# Reshaping a two-helix binder against a DUF1653 domain

An arginine stands among the leucines and isoleucines of a beta sheet in the DUF1653 domain-containing protein of Candidatus Saccharibacteria. This sheet and its neighboring loops and helices formed the target site for a 63-residue minibinder. All structures and outcomes here came from computation, and none was measured.

Target sequence: MEEKEFVHNPRYKTRGIYHHFEGESYLLIDTAINNDTGEREVVYLALYDDLQLHVRSYEKFFEELDPVKYPDAKQKYRFELLDVSDFDYNVFKKQPSHKYQYVGLLFND

Starting binder: MTKYERLKKAQKKAAKGLKMAIANHKEFKKRGDELAEYALLLIEKYIDDLIFLTMEIQEEKAQ

The two are predicted to dock like this:
């Protein structure tokens, strides 16, 4: 009974940016265990409108779309990870981000 | 402006910056432009800002 092992999930990326099939994007912040249900949930931030923080079951977040329910969807999964990097984001998090504070002149001014 | 309002304004600005940095990264990468690396650094910065500001806003709401 080794049901405690988590399925390896190649689509999980800490602080990854995900595109929801209805068109909007989200930042995955972390996961947590719901103590009332015992199930893992994803904590994620909407990158639009009022930037609300949401939770959803881990299974539902990473599920494939039912093509009968969503015949016009243009992606296979409810949330698709955006490939935004030639670099590993985890490597960047080891470096102080303030060392690049002057780079903002290229994009913010 | 209240502290809450300043935090929300900064959060929205960071979200816009993130979207722009992602778009710029795609364009610079497509062109082979060295600025693609700087766009990735800005993506990291805005992600850090968003997480920090989201937590600060939650704390401010609890006041």
């Amino acid at each position: 009974m080794e049901e405690k092992e988590f399925v390896h999930n190649p689509r999980y990326k800490t602080r990854g940016i995900y595109h929801h099939f209805e068109g909007e994007s989200y930042l995955l912040i972390d996961t947590a265990i719901n103590n009332d249900t015992g199930e893992r949930e994803v904590v994620y931030l909407a990158l639009y409108d009022d930037l609300q923080l949401h939770v959803r079951s881990y299974e539902k977040f990473f599920e494939e779309l039912d093509p009968v329910k969503y015949p016009d969807a243009k992606q296979k999964y409810r949330f698709e990870l955006l490939d935004v990097s030639d670099f590993d984001y985890n490597v960047f998090k080891k470096q102080p981000s303030h060392k690049y504070q002057y780079v903002g002149l290229l994009f913010n001014d | 402006m209240t502290k809450y309002e300043r935090l929300k304004k900064a959060q929205k600005k960071a979200a816009k910056g993130l979207k722009m940095a992602i778009a710029n990264h795609k364009e610079f990468k497509k062109r082979g432009d060295e600025l693609a690396e700087y766009a990735l650094l800005l993506i990291e910065k805005y992600i850090d800002d968003l997480i920090f500001l989201t937590m600060e806003i939650q704390e401010e709401k609890a006041q």

That arginine, target Arg15, formed a salt bridge with binder Asp48 in the starting model. Binder helix 2 covered the surrounding sheet, while helix 1 ran from target Leu51 toward Val84. At each step, a script made substitutions in the parent, meaning the best design so far. Substituted positions always belong to the binder.

## Step 1: lysine 8 to leucine, lysine 19 to asparagine

With Leu8 and Asn19, the complex was predicted to form less readily. Lys8, in helix 1, had hydrogen-bonded to the backbone of target Asp50, which a leucine side chain cannot do. Asn19 only grazed target Leu47, and the binder shifted. The lost bond may have contributed, and the starting design remained the parent.

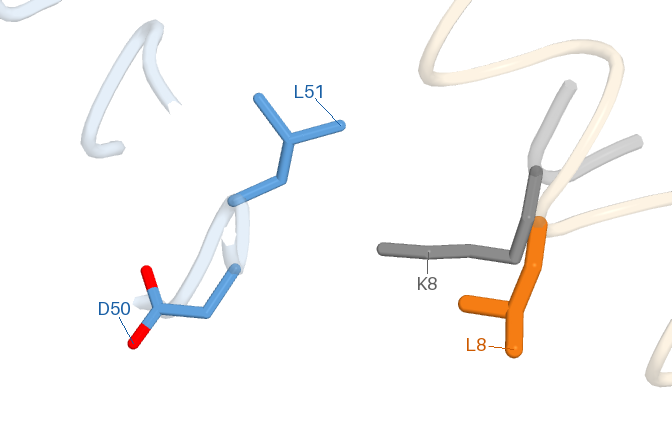
Lysine 8 to leucine near target Asp50 and Leu51, with the old side chain gray, the new one orange and target residues blue. The close-ups each come from a single predicted structure, whose polar contacts are dashed; some don't hold up in repeat predictions, and the text doesn't count them.

## Step 2: alanine 15 to asparagine, histidine 25 to tyrosine

In predicted binding, this helix 1 pair was an improvement over the parent. Ala15 had simply rested on target Leu51. In a shifted pose, Asn15 kept that contact, packed against target Leu47 and hydrogen-bonded to its backbone. Tyr25 lay on target Val84, as histidine had. An amide anchoring the helix to the loop was a plausible explanation, although neither substitution was tested alone. Both were carried forward.

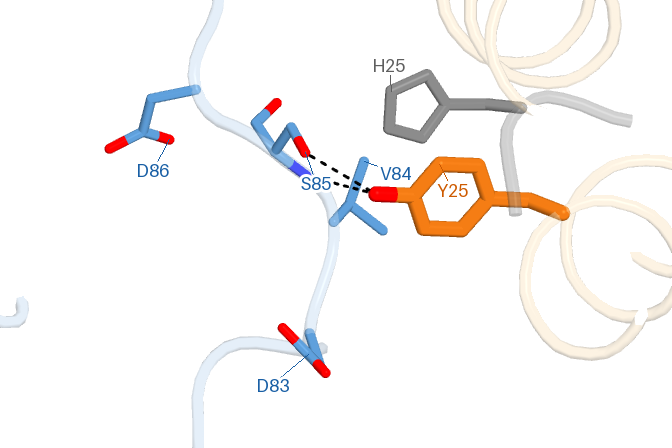
Histidine 25 to tyrosine beside target Asp83, Val84, Ser85 and Asp86.

## Step 3: isoleucine 22 to leucine, lysine 26 to phenylalanine, glutamate 56 to lysine

Placed in the parent, these substitutions shifted predicted binding favorably. Lys26 of helix 1 had hardly reached target Leu82, whereas Phe26 laid its ring against target Asp83 and Val84. Leu22 touched target Ile17 more lightly than isoleucine had, and position 56 stayed out of contact. The pose moved, bringing binder Asn24 and Phe28 onto target Phe107, so the gain may have reflected the new seating as well as the ring. This design became the parent.

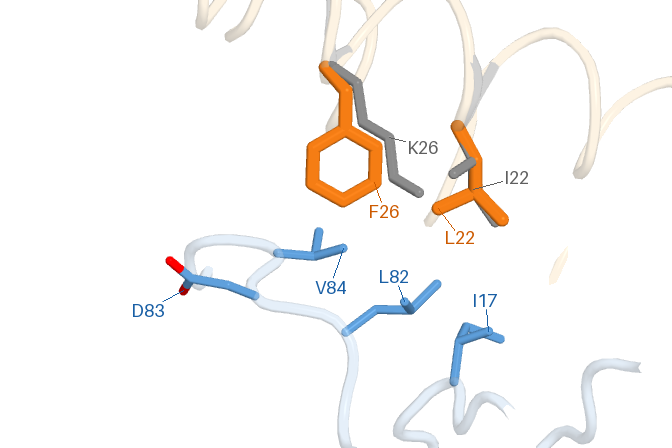
Lysine 26 to phenylalanine and isoleucine 22 to leucine near target Ile17, Leu82, Asp83 and Val84, with the old binder overlaid on the new pose.

## Step 4: glutamate 37 to asparagine, tyrosine 38 to histidine

The computed effect of this helix 2 pair was neutral. His38 kept the tyrosine's contacts with target Tyr100 and Val103 and added Phe92, while Asn37 only brushed target Val91, on which glutamate had packed. One ring apparently could stand in for another. The parent was retained.

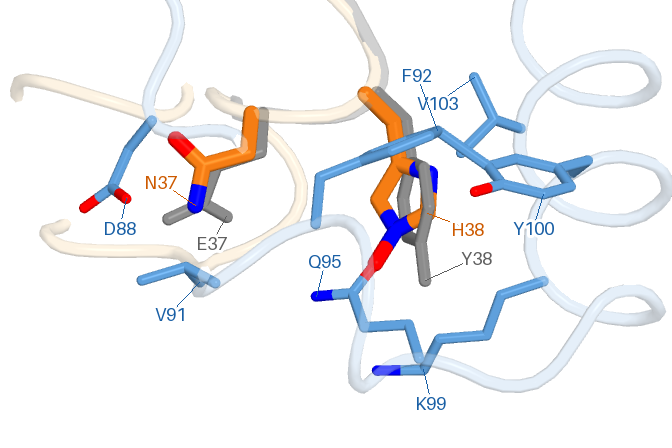
Tyrosine 38 to histidine and glutamate 37 to asparagine near target Val91, Phe92, Tyr100 and Val103.

## Step 5: asparagine 24 to phenylalanine, tyrosine 38 to leucine

With Phe24 and Leu38, the modelled complex seemed about as tightly bound. Each inherited its predecessor's partners: target Phe107 for position 24, and target Tyr100 and Val103 for position 38. The latter patch thus seemed to accept packing with or without a ring. Neither substitution was kept.

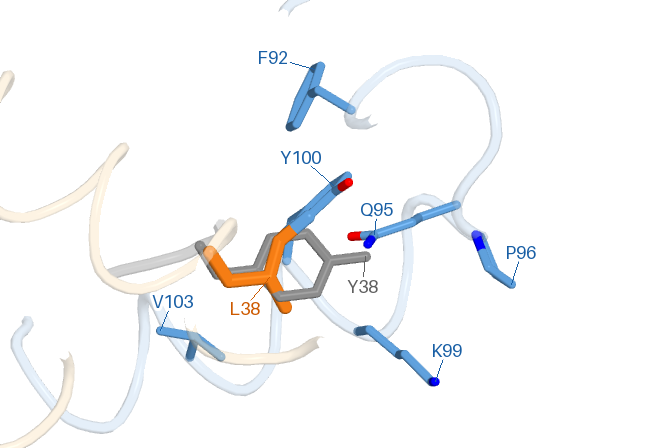
Tyrosine 38 to leucine near target Lys99, Tyr100 and Val103.

## Step 6: lysine 29 to isoleucine, isoleucine 47 to alanine

Relative to the parent, this pair was predicted to disfavor complex formation. Lys29 of helix 1 had formed a salt bridge with target Asp83, and isoleucine made no lasting contact. Ile47 of helix 2 had spanned target Arg15, Ile17 and Leu27, but alanine reached only Leu27. Either loss could have mattered, and the parent stood.

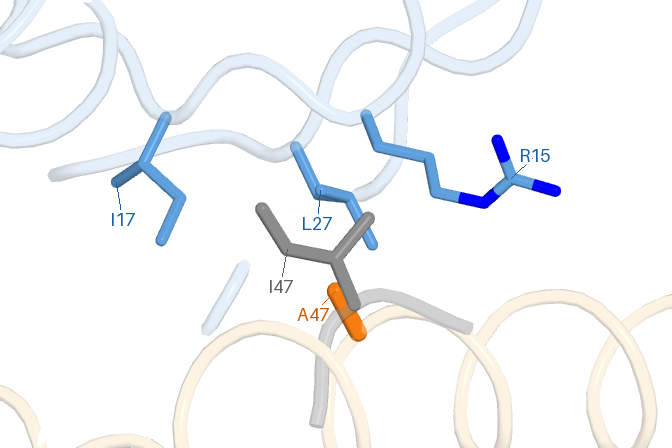
Isoleucine 47 to alanine over target Arg15, Ile17 and Leu27.

## Step 7: asparagine 15 to valine, isoleucine 47 to tyrosine

With Val15 and Tyr47, the complex was expected to form far less readily. Valine still packed on target Leu47 and Leu51 but could not supply the backbone hydrogen bond. Tyr47 touched the same sheet residues as isoleucine, though its bulk may have fitted them poorly. The pair was discarded.

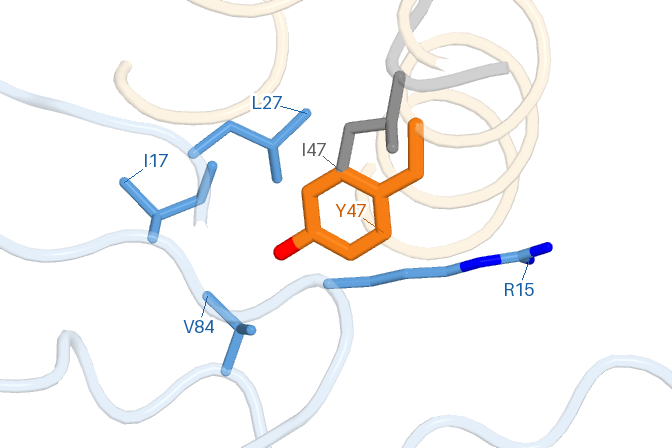
Isoleucine 47 to tyrosine near target Arg15, Ile17, Leu27 and Val84.

## Step 8: glutamate 37 to phenylalanine, leucine 40 to glycine, leucine 41 to methionine

In predicted binding, these helix 2 substitutions were neither a gain nor a loss. Position 37 moved from target Val91 to Phe87. Gly40 gave up contact with target Ser85, Met41 lost target Phe87 and Phe92, and binder Tyr25 lost the hydrogen bonds it made to target Ser85 in the parent. The new ring may have compensated, but the contacts did not fully explain the tolerance. The parent was unchanged.

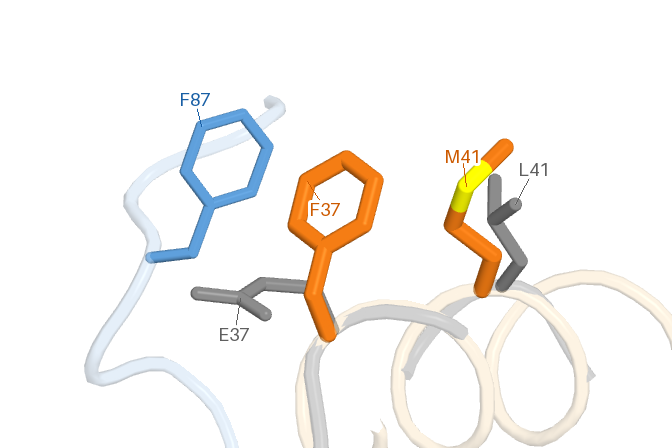
Glutamate 37 to phenylalanine and leucine 41 to methionine near target Phe87, with the old binder overlaid on the new pose.

## Step 9: leucine 22 to arginine, tyrosine 46 to arginine, leucine 50 to serine

Placed in the parent, these substitutions shifted predicted binding very unfavorably. No reliable pose emerged, so new contacts could not be read. Leu22 had lain near target Ile17 and Val84, Tyr46 had hydrogen-bonded to target Asn108, and Leu50 had packed on target Leu45. Putting charged or polar groups against nonpolar surface was one possible cause. The variant was dropped.

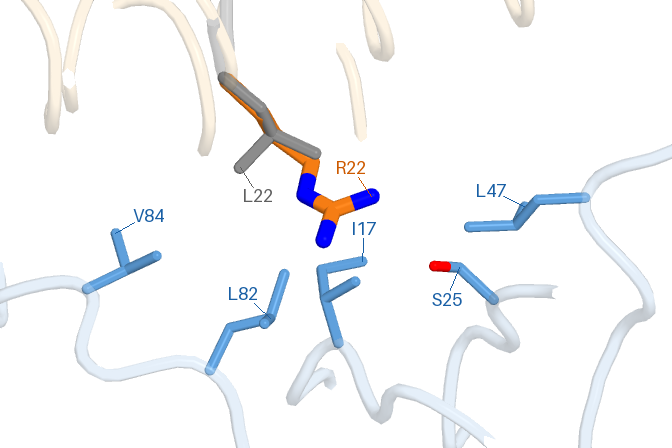
Leucine 22 to arginine near target Ile17, Leu47, Leu82 and Val84, with the variant overlaid on the parent's pose.

## Step 10: phenylalanine 26 to tryptophan, glutamate 37 to methionine

The effect of Trp26 and Met37 on predicted binding was neutral. The larger ring packed on target Leu82 in place of Asp83 and Val84, and methionine took over the glutamate's contact with target Val91. The loop seemed to accommodate either aromatic residue, and the parent stayed.

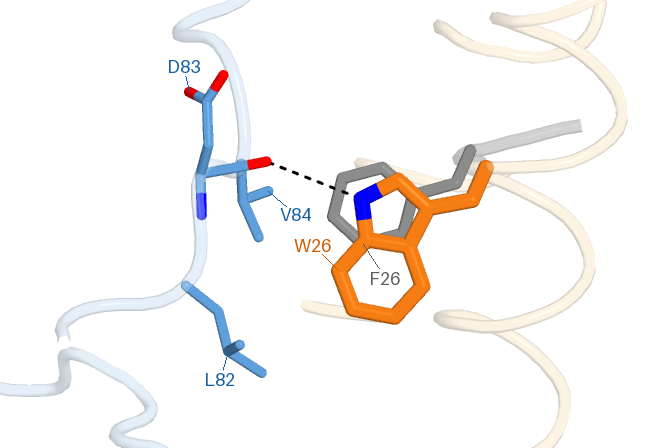
Phenylalanine 26 to tryptophan beside target Leu82, Asp83 and Val84.

## Step 11: tyrosine 25 to threonine, leucine 35 to isoleucine, leucine 42 to valine

With these substitutions, the modelled complex seemed more loosely bound. Thr25 lost the tyrosine's packing on target Val84 and its hydrogen bonds to Ser85. In helix 2, Val42 no longer reached target Phe107, and position 35 moved from target Val103 to Phe87 as the pose shifted. The shorter side chains probably left gaps, and none of the three was kept.

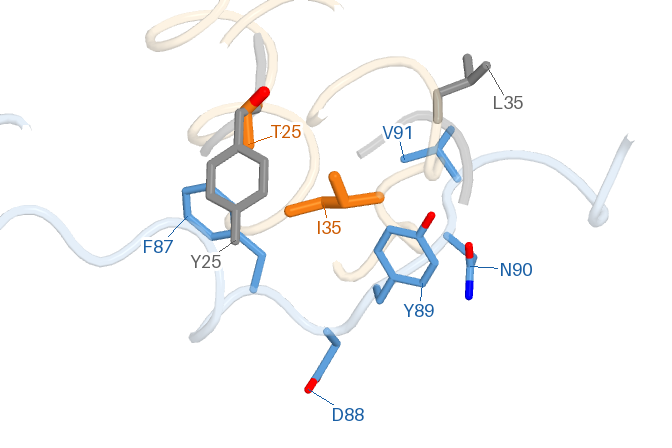
Leucine 35 to isoleucine and tyrosine 25 to threonine, with target Phe87 through Val91 and the old binder overlaid on the new pose.

## Step 12: glutamine 11 to isoleucine, leucine 40 to aspartate

Relative to the parent, this pair seemed to disfavor complex formation in the model. Ile11 of helix 1 packed on target Leu51, as glutamine had. Position 40 moved from target Ser85 to Phe87, and binder contacts with target Phe107 and Lys99 loosened. Since glycine had been tolerated at position 40, a negative charge beside this acidic loop was a likelier problem than the missing leucine. The parent was retained.

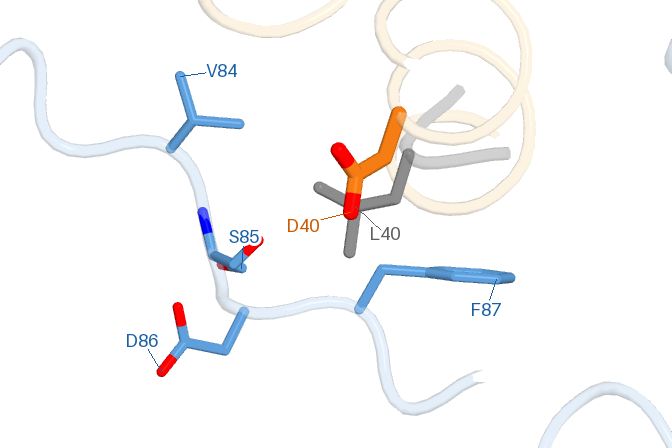
Leucine 40 to aspartate beside target Val84, Ser85, Asp86 and Phe87.

## Step 13: asparagine 15 to threonine, threonine 54 to leucine

With Thr15 and Leu54, the complex was predicted to form much less readily. Threonine kept the packing on target Leu47 and Leu51 but, despite its hydroxyl, missed the backbone hydrogen bond. Leu54 of helix 2 extended the contact with target Leu53 to Ile29 and Leu45. The result echoed step 7, although crowding by Leu54 remained possible. Both were set aside.

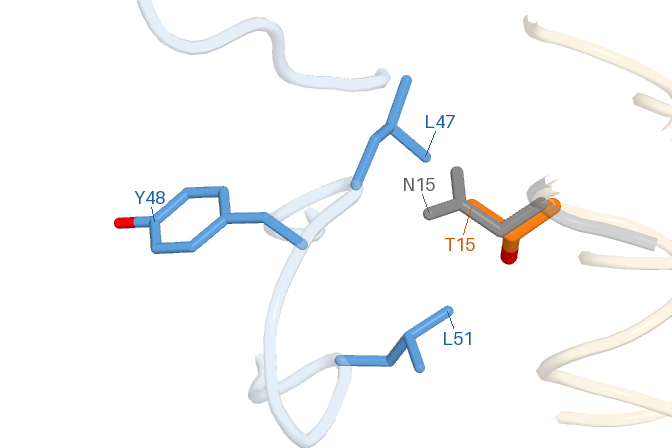
Asparagine 15 to threonine beside target Leu47, Tyr48 and Leu51.

## Step 14: asparagine 15 to glutamine, glutamate 44 to leucine

In predicted binding, this pair was a large step backward, and it gave no trustworthy pose. Glutamine retains the amide but holds it one carbon farther out, which may have spoiled the bond to target Leu47. Glu44 of helix 2 had packed on target Phe87, and its replacement could also have been responsible. The parent stood.

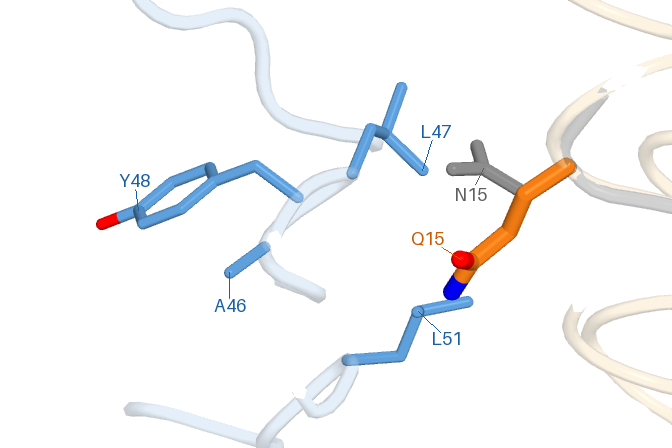
Asparagine 15 to glutamine near target Ala46, Leu47, Tyr48 and Leu51, with the variant overlaid on the parent's pose.

## Step 15: phenylalanine 26 to isoleucine, glutamate 37 to lysine

Placed in the parent, Ile26 and Lys37 shifted predicted binding unfavorably. Position 26 lost target Asp83 and Val84, position 37 lost target Val91, and the binder moved. Together with step 10, this suggested that position 26 benefited from a ring's reach, though the charge reversal at 37 could have contributed. Neither was carried forward.

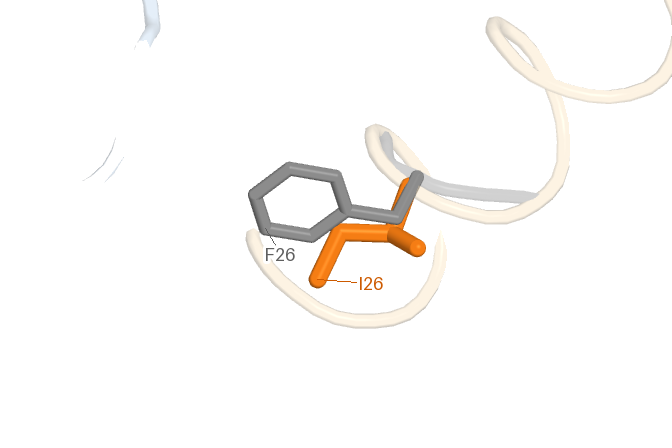
Phenylalanine 26 to isoleucine, with the old binder overlaid on the new pose and no target residue near enough to draw.

## Step 16: tyrosine 25 to methionine, glutamate 34 to proline, glutamate 44 to phenylalanine

The computed effect of these substitutions on binding was detrimental. In a different pose, Phe44 left target Phe87 for a broad hydrophobic patch including Ile17, Leu27, Phe92 and Phe107. Met25 touched target Leu82 but lost the tyrosine's hold on Val84 and Ser85, and Pro34 removed helix 2's salt bridge to target Lys99. The added packing apparently did not repay these losses, so the parent remained.

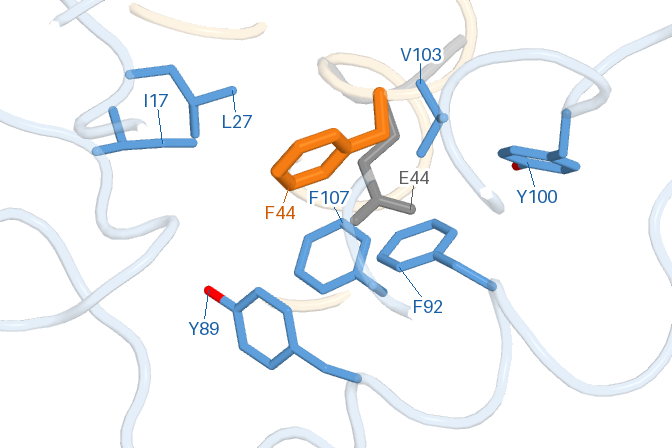
Glutamate 44 to phenylalanine among target Ile17, Leu27, Tyr89, Phe92, Tyr100, Val103 and Phe107, with the old binder overlaid on the new pose.

## Step 17: glutamate 34 to aspartate, leucine 40 to glutamine, isoleucine 47 to threonine

With these substitutions, the modelled complex seemed about as tightly bound. Asp34 preserved the salt bridge to target Lys99. Where leucine had only packed, Gln40 hydrogen-bonded to the backbone of target Ser85 and Phe87. Thr47, like alanine earlier, reached only target Leu27, so either the new bonds offset that loss or Lys29 had mattered more in step 6. The parent was kept.

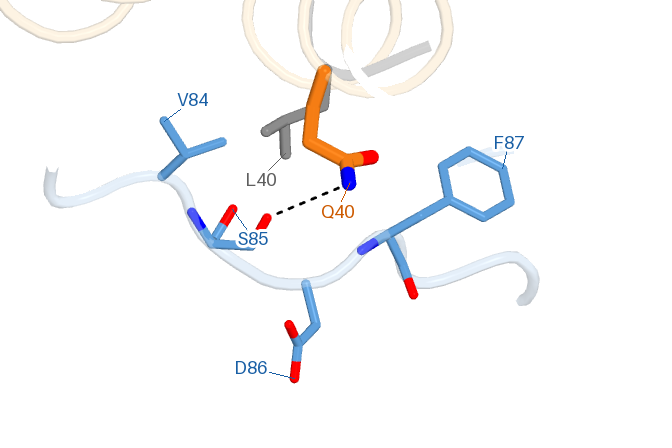
Leucine 40 to glutamine beside target Val84, Ser85, Asp86 and Phe87.

## Step 18: leucine 50 to phenylalanine, isoleucine 51 to valine

Relative to the parent, this helix 2 pair was predicted to disfavor complex formation strongly. Phe50 spread from target Leu45 onto Leu27, Leu47 and Leu51, while Val51 kept target Arg15 but lost Leu27. The ring may have been too large for this stretch of sheet, or the valine too short. The pair was not adopted.

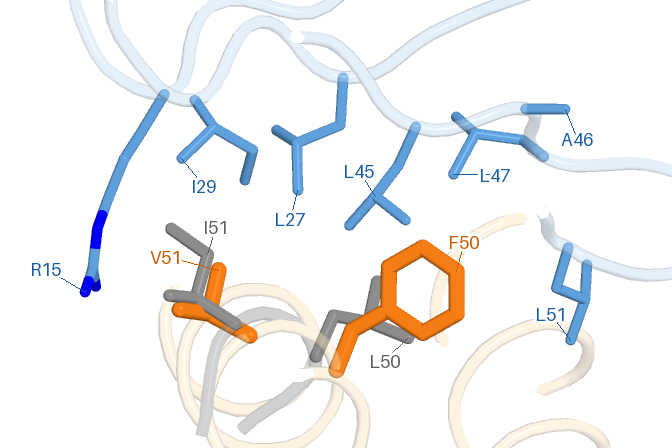
Leucine 50 to phenylalanine and isoleucine 51 to valine near target Arg15, Leu27, Leu45, Leu47 and Leu51.

## The final design

The best design was that of step 3, carrying Asn15, Leu22, Tyr25, Phe26 and Lys56. It was predicted to bind far better than the starting design, with a confidently modelled interface.

Final binder: MTKYERLKKAQKKANKGLKMALANYFEFKKRGDELAEYALLLIEKYIDDLIFLTMKIQEEKAQ

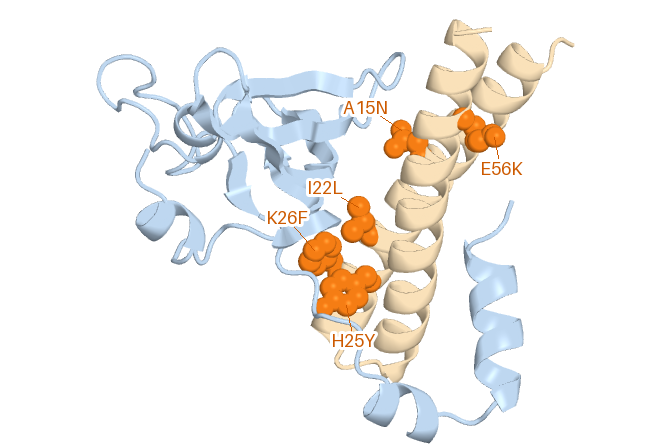
The final complex, with the target pale blue, the binder pale orange and side chains that differ from the start as orange spheres.

## What this target wants from a binder

Because substitutions came in groups, each preference is an inference. On helix 1, the predictions favored asparagine at position 15, bonded to the backbone of target Leu47; every variant that replaced it fared far worse. They also favored tyrosine at 25 and an aromatic ring at 26 against the loop around target Val84, with lysines at 8 and 29 facing target Asp50 and Asp83.

On helix 2, the predictions favored medium-sized aliphatic residues at 47, 50 and 51 over the target's sheet, although threonine was tolerated at 47 in one combination. The salt bridge from binder Asp48 to target Arg15 belonged to the final interface but was never varied. An acid at 34, leucine at 42 and glutamate at 44 appeared worth keeping, while positions 37, 38 and 40 accepted several side chains.

The predictions argued against aromatic bulk at 44, 47 and 50, aspartate at 40, and exchanging polar anchors for nonpolar residues. Against this target, touching more residues did not by itself improve predicted binding.